# Side-chain replacements in a minibinder against CheW

The target was the purine-binding chemotaxis protein CheW from Eubacteriales.

Target sequence: MLTPYQLSENSTSGQFLPFRLDNEIFAIESMYVTAISKMLMISPLPGTPEYCKGIAKVEGKLLPVIDMRLKLRKNCIPYNDETQIIMVNLEGAQSGLIVDTLAEVLTVSPGCQDGYEECLSKSNPYFKGIIKVSGSPAMVLDCKKILMEDGIFDLAQLVS

Starting minibinder: DLKGYTENELLAILYDIYSPEVDIELLIRLLEWYKKNEKYSKGLIRYVRKNYPELMKKVKEKQ

Predicted structure:
């Protein structure tokens, strides 16, 4: 079941979609997000990197699906009823990102929120910044860089 | 050709694995994508040999 996603234009929390991998909160820019789904049936794509779980069919259209834990070299876990697929569109090609669950809306006071700060990490090449909040900060990942690797974007274009 | 298999042989194998989820036109493009990424094509052949040996046998016997 797809849940359409609409971009909120007027807040930092609306510019990013937060999600959880293990005990950490990550985010991607909402401008890429088109929908949210529970786990789907995924047809394996043999011979590809382990994080590439295969191809899913959504409303008659095909898209590659990748596991974000494996992409970031975290331990794999069994999928469950909290598991979400974040549907993203990059330059007209759709892909799915498997995450542990969506996180709560970033909890900053309206009008008093800590902003997004760009920064780089040597340990995580996809890291592009951080959203400073009073609780757990959200680590912003570069959706474009994630999808452009290992022929995944080319695959998304092929199957679209 | 990939590891002694013709493009048509591999296409027949992929069609049997993915039909009806992926139509034939997409399978042709998918195989081209595999050919462009040689390490993935090696993995595809290994996977098919391991998991679908009877299908490989049938495809070779037809030729």
């Amino acid at each position: 079941m797809l849940t359409p996603y609409q971009l909120s234009e007027n807040s930092t929390s609306g510019q990013f979609l937060p999600f959880r991998l293990d005990n950490e909160i990550f985010a991607i820019e909402s401008m890429y997000v088109t929908a949210i789904s529970k786990m789907l049936m995924i047809s394996p794509l043999p011979g590809t990197p382990e994080y590439c779980k295969g191809i899913a069919k959504v409303e008659g259209k095909l898209l590659p699906v990748i596991d974000m834990r494996l992409k970031l070299r975290k331990n794999c876990i069994p999928y469950n009823d909290e598991t979400q697929i974040i549907m993203v569109n990059l330059e007209g090609a759709q892909s799915g990102l498997i995450v542990d669950t969506l996180a709560e809306v970033l909890t900053v006071s309206p009008g008093c929120q800590d902003g997004y700060e760009e920064c780089l990490s040597k340990s995580n090449p996809y890291f592009k910044g951080i959203i400073k909040v009073s609780g757990s900060p959200a680590m912003v990942l570069d959706c474009k860089k994630i999808l452009m690797e290992d022929g995944i974007f080319d695959l998304a274009q092929l199957v679209s | 050709d990939l590891k002694g298999y013709t493009e048509n042989e591999l296409l027949a194998i992929l069609y049997d694995i993915y039909s009806p989820e992926v139509d034939i036109e997409l399978l042709i493009r998918l195989l081209e994508w595999y050919k462009k990424n040689e390490k993935y094509s090696k993995g595809l052949i290994r996977y098919v040999r391991k998991n679908y040996p009877e299908l490989m046998k049938k495809v070779k016997e037809k030729q």

All structures and all gains or losses in binding described here were computed, and none was checked by experiment.

## Trial 1: p.Glu21Asp/p.Leu30Ile

With p.Glu21Asp/p.Leu30Ile, the modelled interaction was essentially unchanged, and the starting design remained the incumbent. In a binder loop, the shorter Asp21 settled against target Lys57, which glutamate had only grazed. On helix 2, Ile30 traded the target's Leu45 for Ile55 and Val159, exchanging one hydrophobic contact site for another.

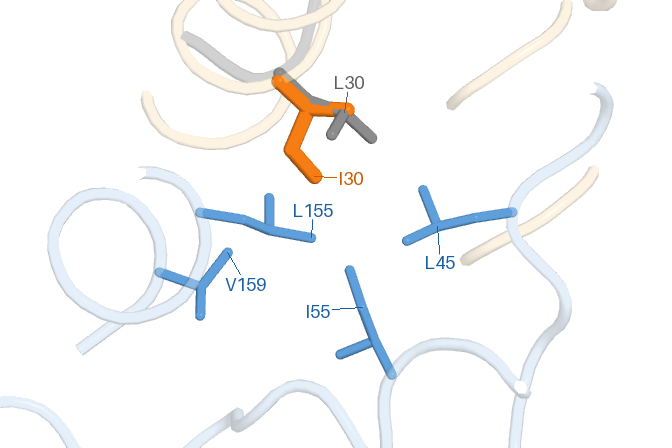
Close-up of p.Leu30Ile near target Leu45, Ile55, Leu155 and Val159, with the old side chain gray, the new one orange and target residues blue. The close-ups each come from a single predicted structure, whose polar contacts are dashed; the text goes by what most predictions agree on, which may be fewer bonds.

## Trial 2: p.Tyr34Phe/p.Tyr40Leu

The pair p.Tyr34Phe/p.Tyr40Leu was computed to be neutral and was not kept. Lacking a hydroxyl, Phe34 lost the hydrogen bond to the target's Pro46 backbone but lay against Pro46 and Thr48. On helix 3, Leu40 only brushed target Thr48, Pro49 and Asp150, where tyrosine had packed and bonded to the Asp150 backbone. The contacts did not explain why these losses were tolerated.

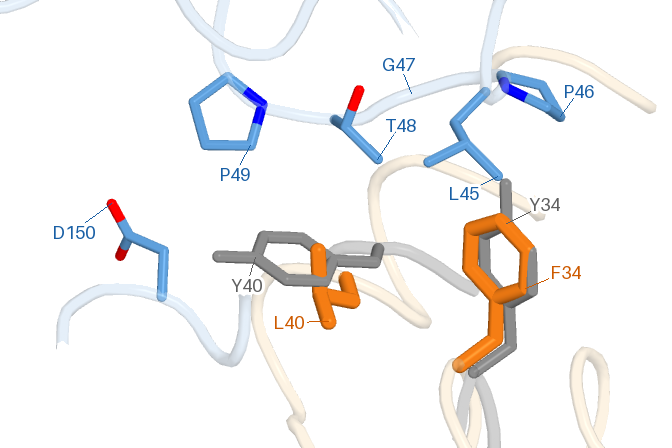
Positions of p.Tyr34Phe/p.Tyr40Leu beside target Leu45 through Pro49 and Asp150.

## Trial 3: p.Trp33Val/p.Tyr40His

After p.Trp33Val/p.Tyr40His, the modelled interaction got weaker. The binder could not be placed reliably, so its new contacts were unknown. On helix 2, Trp33 had spanned target Leu45, Thr48, Gly151, Leu155 and Leu158. Valine was plausibly too small for that surface, although shrinking Tyr40 may also have mattered.

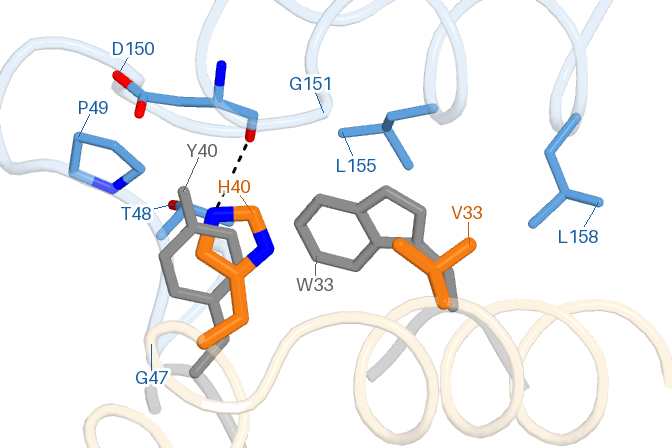
Close-up of p.Trp33Val/p.Tyr40His with target Thr48, Pro49, Asp150, Gly151, Leu155 and Leu158.

## Trial 4: p.Trp33Phe/p.Lys39Arg

The replacements p.Trp33Phe/p.Lys39Arg were computed to be favorable, and this design became the incumbent. Phe33 gave up tryptophan's hydrogen bond to the target's Gly151 backbone but still covered Thr48, Gly151 and Leu155, while binder Glu32 gained contact with target Leu158. Arg39 on helix 3, like the lysine before it, hardly met the target. A smaller ring may have fitted better, though neither replacement was tested alone.

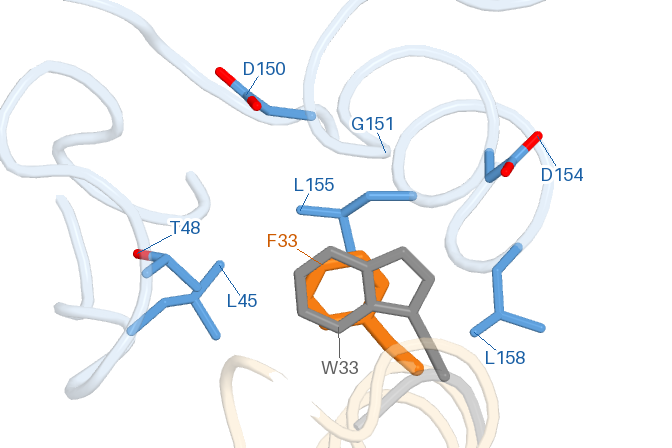
The p.Trp33Phe site among target Leu45, Thr48, Gly151, Leu155 and Leu158.

## Trial 5: p.Val22Phe/p.Leu26Glu

With p.Val22Phe/p.Leu26Glu, the modelled interaction grew stronger, and both replacements entered the incumbent. In the loop, valine had scarcely reached target Ser43, whereas Phe22 packed against Ser43, Ile55 and Leu62. On helix 2, Glu26 kept leucine's contact with target Leu62 and added a salt bridge to Lys57, which also formed a backbone hydrogen bond with binder Glu21. Better filling and charge pairing probably outweighed the contacts lost at binder positions 30, 32 and 33.

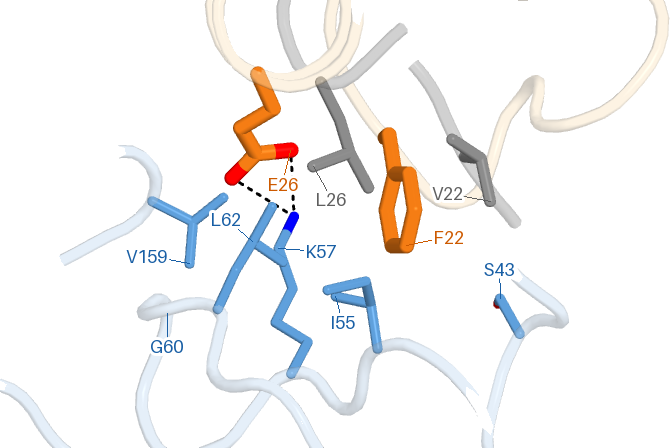
Close-up of p.Val22Phe/p.Leu26Glu with target Ser43, Ile55, Lys57 and Leu62.

## Trial 6: p.Tyr18Phe/p.Tyr40Leu

The combination p.Tyr18Phe/p.Tyr40Leu was computed to be strongly unfavorable and yielded no trustworthy binding geometry. Tyr18 on helix 1 had rested on target Ser43 and bonded to the Pro44 backbone, while Tyr40 had bonded to the Asp150 backbone. Removing both hydroxyls may have loosened both attachments, but the blame could not be divided.

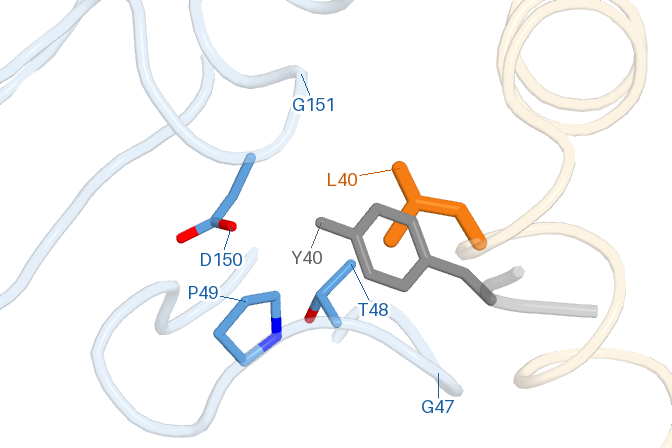
The p.Tyr40Leu site beside target Gly47, Thr48, Pro49, Asp150 and Gly151.

## Trial 7: p.Lys36Arg/p.Ser41Leu

Introducing p.Lys36Arg/p.Ser41Leu made the modelled interaction stronger, giving a new incumbent. Arg36 on helix 2 lay against target Leu158, which lysine had only skimmed, and binder Arg29 and Glu32 joined it there. Long charged side chains can cover a leucine with their nonpolar stems. Position 41 on helix 3 made no lasting target contact before or after, so any contribution from it was probably indirect.

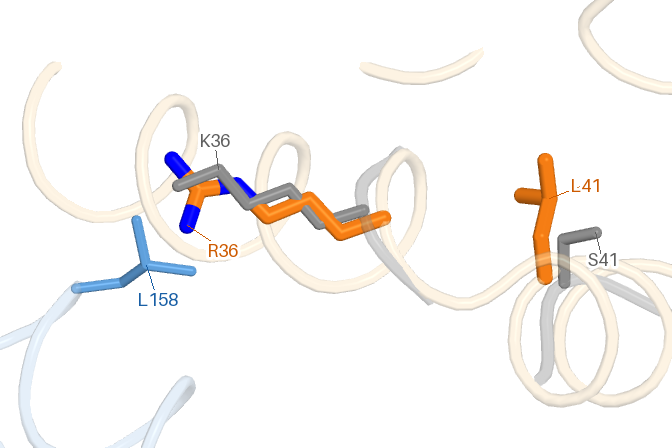
Close-up of p.Lys36Arg/p.Ser41Leu with target Leu158.

## Trial 8: p.Arg29Lys/p.Val59Ile

Under p.Arg29Lys/p.Val59Ile, the modelled interaction held about level, and the incumbent stayed. On helix 2, Lys29 exchanged arginine's contact with target Leu158 and its hydrogen bond to the Ser160 backbone for packing on Val159. Another long, positive side chain apparently sufficed. Position 59 on helix 4 remained out of steady contact.

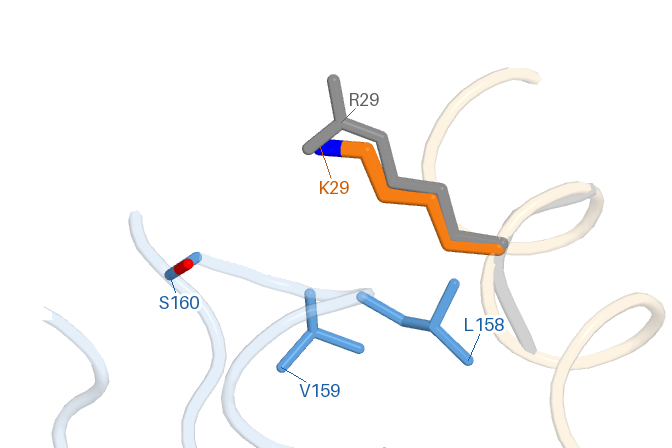
The p.Arg29Lys site near target Leu158, Val159 and Ser160.

## Trial 9: p.Glu32Phe/p.Tyr40Leu

With p.Glu32Phe/p.Tyr40Leu, the modelled interaction became much weaker. Although more hydrophobic than glutamate, Phe32 on helix 2 hardly reached target Leu158, and binder Arg29 lost its packing there too. Leu40 retained only target Thr48 from tyrosine's broad footprint. Since Leu40 had been tolerated in trial 2, its cost may have depended on the surrounding residues.

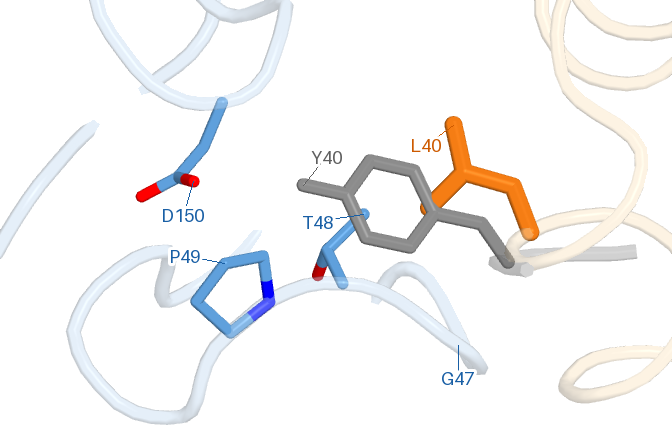
Close-up of p.Tyr40Leu with target Gly47, Thr48, Pro49 and Asp150.

## Trial 10: p.Glu26Leu/p.Tyr34His

The replacements p.Glu26Leu/p.Tyr34His were computed to be highly unfavorable. Leu26 could not pair with target Lys57 and moved from Leu62 to Val159, while binder residues 18, 21 and 22 also lost contacts. His34 preserved the hydrogen bond to target Pro46 and added packing on Leu45. The visible damage thus centered on the lost salt bridge, though histidine could have contributed.

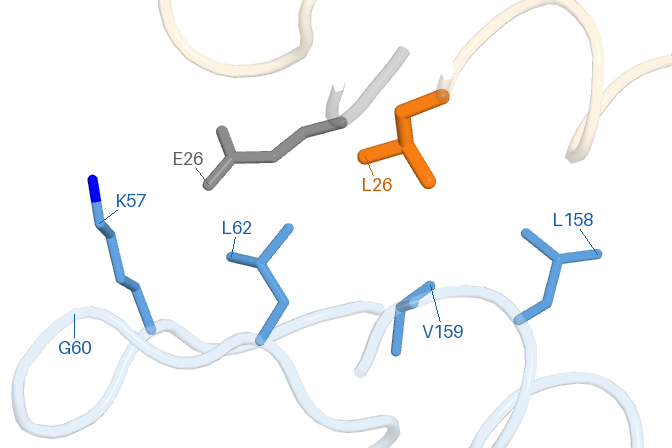
The p.Glu26Leu site near target Lys57, Leu62 and Val159.

## Trial 11: p.Tyr34Phe/p.Arg36Trp

Combining p.Tyr34Phe/p.Arg36Trp left the modelled interaction far weaker. Phe34 touched target Leu45 but could not bond to Pro46. The bulky Trp36 lay on target Asp154 instead of Leu158, from which binder Arg29 and Glu32 also withdrew. Phe34 had been part of a neutral pair earlier, so uncovering Leu158 seemed the likelier cause.

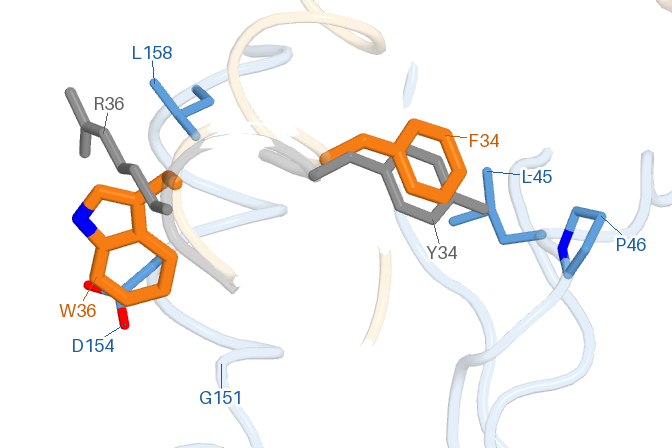
Close-up of p.Tyr34Phe/p.Arg36Trp with target Leu45, Pro46, Asp154 and Leu158.

## Trial 12: p.Arg29Tyr/p.Tyr34Leu

For p.Arg29Tyr/p.Tyr34Leu, the computed effect was markedly unfavorable. Tyr29 lost the hydrogen bond to target Ser160 and only grazed Leu158, which also lost binder Glu32 and Arg36. Leu34 made no bond to target Pro46 and scarcely met Leu45. A rigid ring perhaps suited position 29 less well than flexible arginine or lysine.

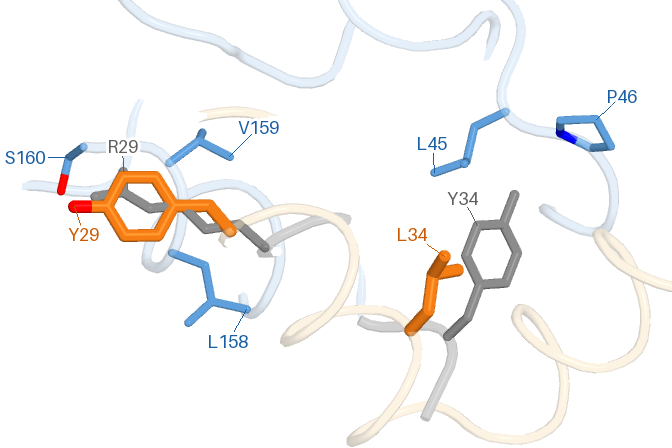
Positions of p.Arg29Tyr/p.Tyr34Leu near target Leu45, Pro46, Leu158 and Ser160.

## Trial 13: p.Glu26Leu/p.Tyr40Ile

After p.Glu26Leu/p.Tyr40Ile, the modelled interaction weakened sharply. Leu26 packed on target Leu62 and Val159, but the salt bridge to Lys57 vanished, as did binder Glu21's bond to that residue. Ile40 reached target Gly47 and Thr48 but neither Pro49 nor Asp150. Nonpolar packing apparently could not make up for the polar links lost at both sites.

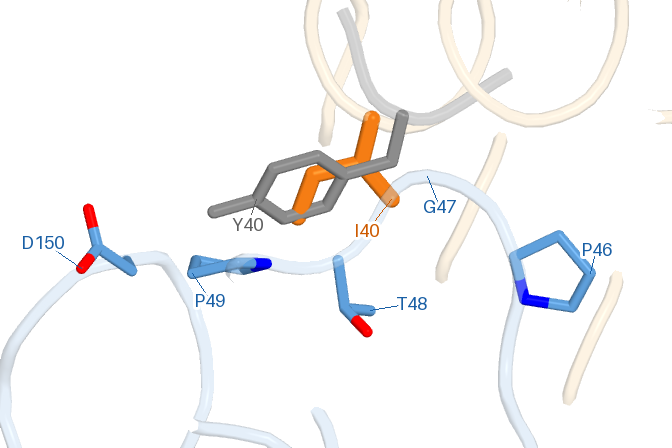
Close-up of p.Tyr40Ile beside target Pro46 through Pro49 and Asp150.

## Trial 14: p.Glu21Tyr/p.Tyr40Asp

The pair p.Glu21Tyr/p.Tyr40Asp was computed to be very unfavorable. Tyr21 kept the backbone hydrogen bond to target Lys57, although a negative charge near that lysine was gone. The short Asp40 held only target Gly47 and Thr48, losing Pro49 and Asp150. Its carboxylate may also have been repelled by Asp150.

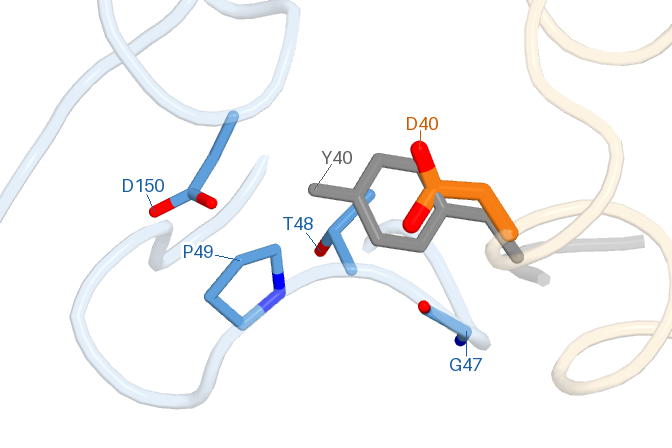
The p.Tyr40Asp site with target Gly47, Thr48, Pro49 and Asp150.

## Trial 15: p.Glu26Lys/p.Glu32Lys

The charge reversals p.Glu26Lys/p.Glu32Lys made the modelled interaction weaker. Lys26 still touched target Leu62, gained Val159 and bonded to the Val159 and Ser160 backbones, but it could not pair with the like-charged Lys57. Lys32 let go of target Leu158. The new hydrogen bonds apparently did not repay these losses.

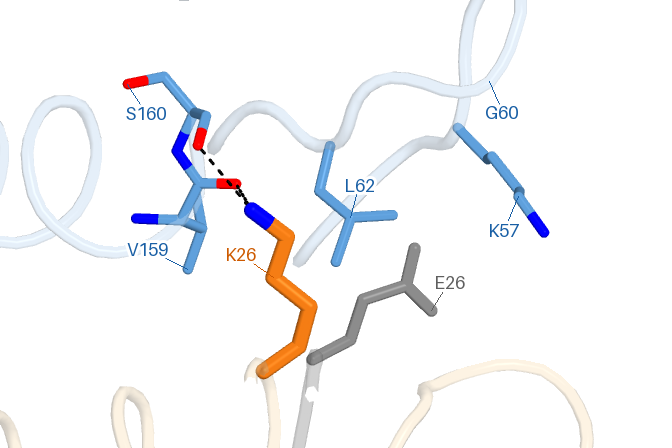
Close-up of p.Glu26Lys with target Lys57, Leu62, Val159 and Ser160.

## Trial 16: p.Phe22Val/p.Glu26Leu

Restoring the starting residues with p.Phe22Val/p.Glu26Leu was computed to be unfavorable. Val22 lost the ring's hold on target Ser43, Ile55 and Leu62, and Leu26 kept Leu62 without the Lys57 salt bridge. This mirrored trial 5 and supported the value of the pair without separating its members.

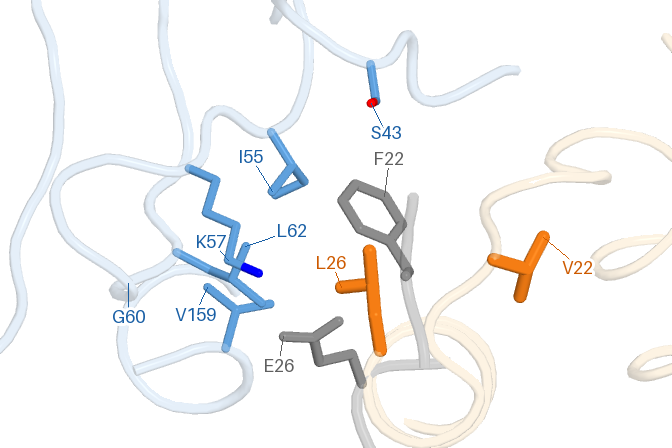
Positions of p.Phe22Val/p.Glu26Leu near target Ser43, Ile55, Lys57 and Leu62.

## Trial 17: p.Tyr34His/p.Gly43Ile

With p.Tyr34His/p.Gly43Ile, the modelled interaction got much weaker. His34 kept the bond to target Pro46, added one to the Gly47 backbone and packed on Leu45 and Gly47. On helix 3, Ile43 pressed on target Gly47, which glycine had barely approached. However, binder Tyr18, Arg36 and Tyr40 lost their packing on target Ser43, Leu158 and Asp150, respectively. The added bulk may have shifted the binder.

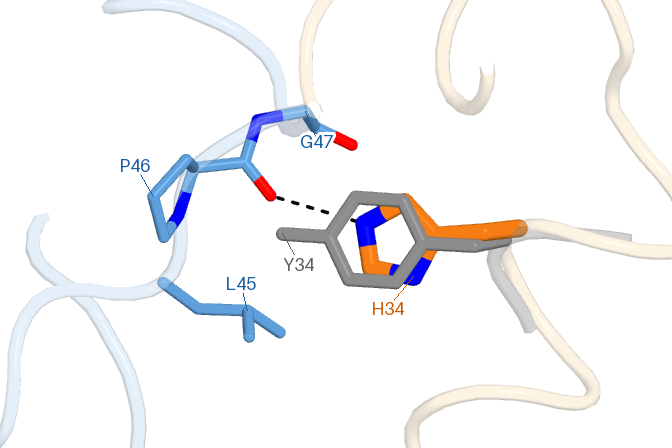
Close-up of p.Tyr34His with target Leu45, Pro46 and Gly47.

## The resulting design

The best design was the incumbent from trial 7, carrying p.Val22Phe/p.Leu26Glu/p.Trp33Phe/p.Lys36Arg/p.Lys39Arg/p.Ser41Leu. Its modelled interaction was much stronger than that of the starting design, and its interface was predicted with confidence.

Final sequence: DLKGYTENELLAILYDIYSPEFDIEELIRLLEFYKRNERYLKGLIRYVRKNYPELMKKVKEKQ

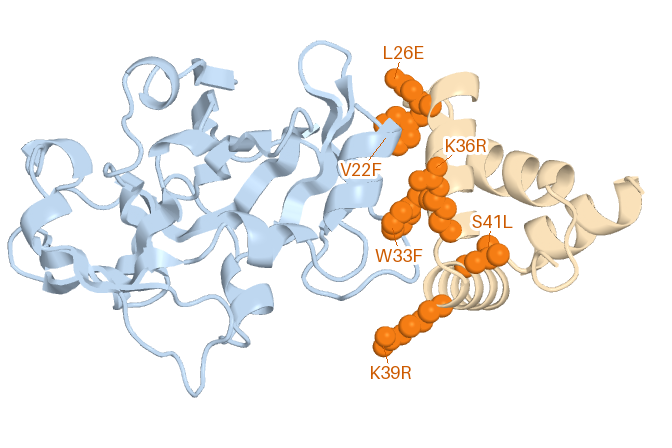
The final complex, with the target pale blue, the binder pale orange and side chains that differ from the start shown as orange spheres.

## What the predictions favored against CheW

Around target Ile55, Lys57 and Leu62, the predictions favored an aromatic ring at binder position 22 together with a glutamate at 26 to pair with the lysine. Beside these, binder Leu30 covered target Leu45 and Ile55. Near target Thr48 and Leu155, the favored design had phenylalanine at 33, while the long, flexible Arg29, Glu32 and Arg36 surrounded target Leu158.

Along the target loop from Ser43 to Pro49, the predictions favored keeping Tyr18, Tyr34 and Tyr40, which bonded to the backbones of target Pro44, Pro46 and Asp150, respectively. Binder Leu44 and Tyr47 also rested on target Pro46. Tyr34 and Tyr40 were replaced without predicted cost only once, in the starting design.

Designs were predicted to bind less well when they lost the acid at 26, had valine at 33, put rings at 29, 32 or 36, added bulk at 43 or, usually, shortened residue 40. Because replacements always came in pairs, these preferences were inferences from combinations.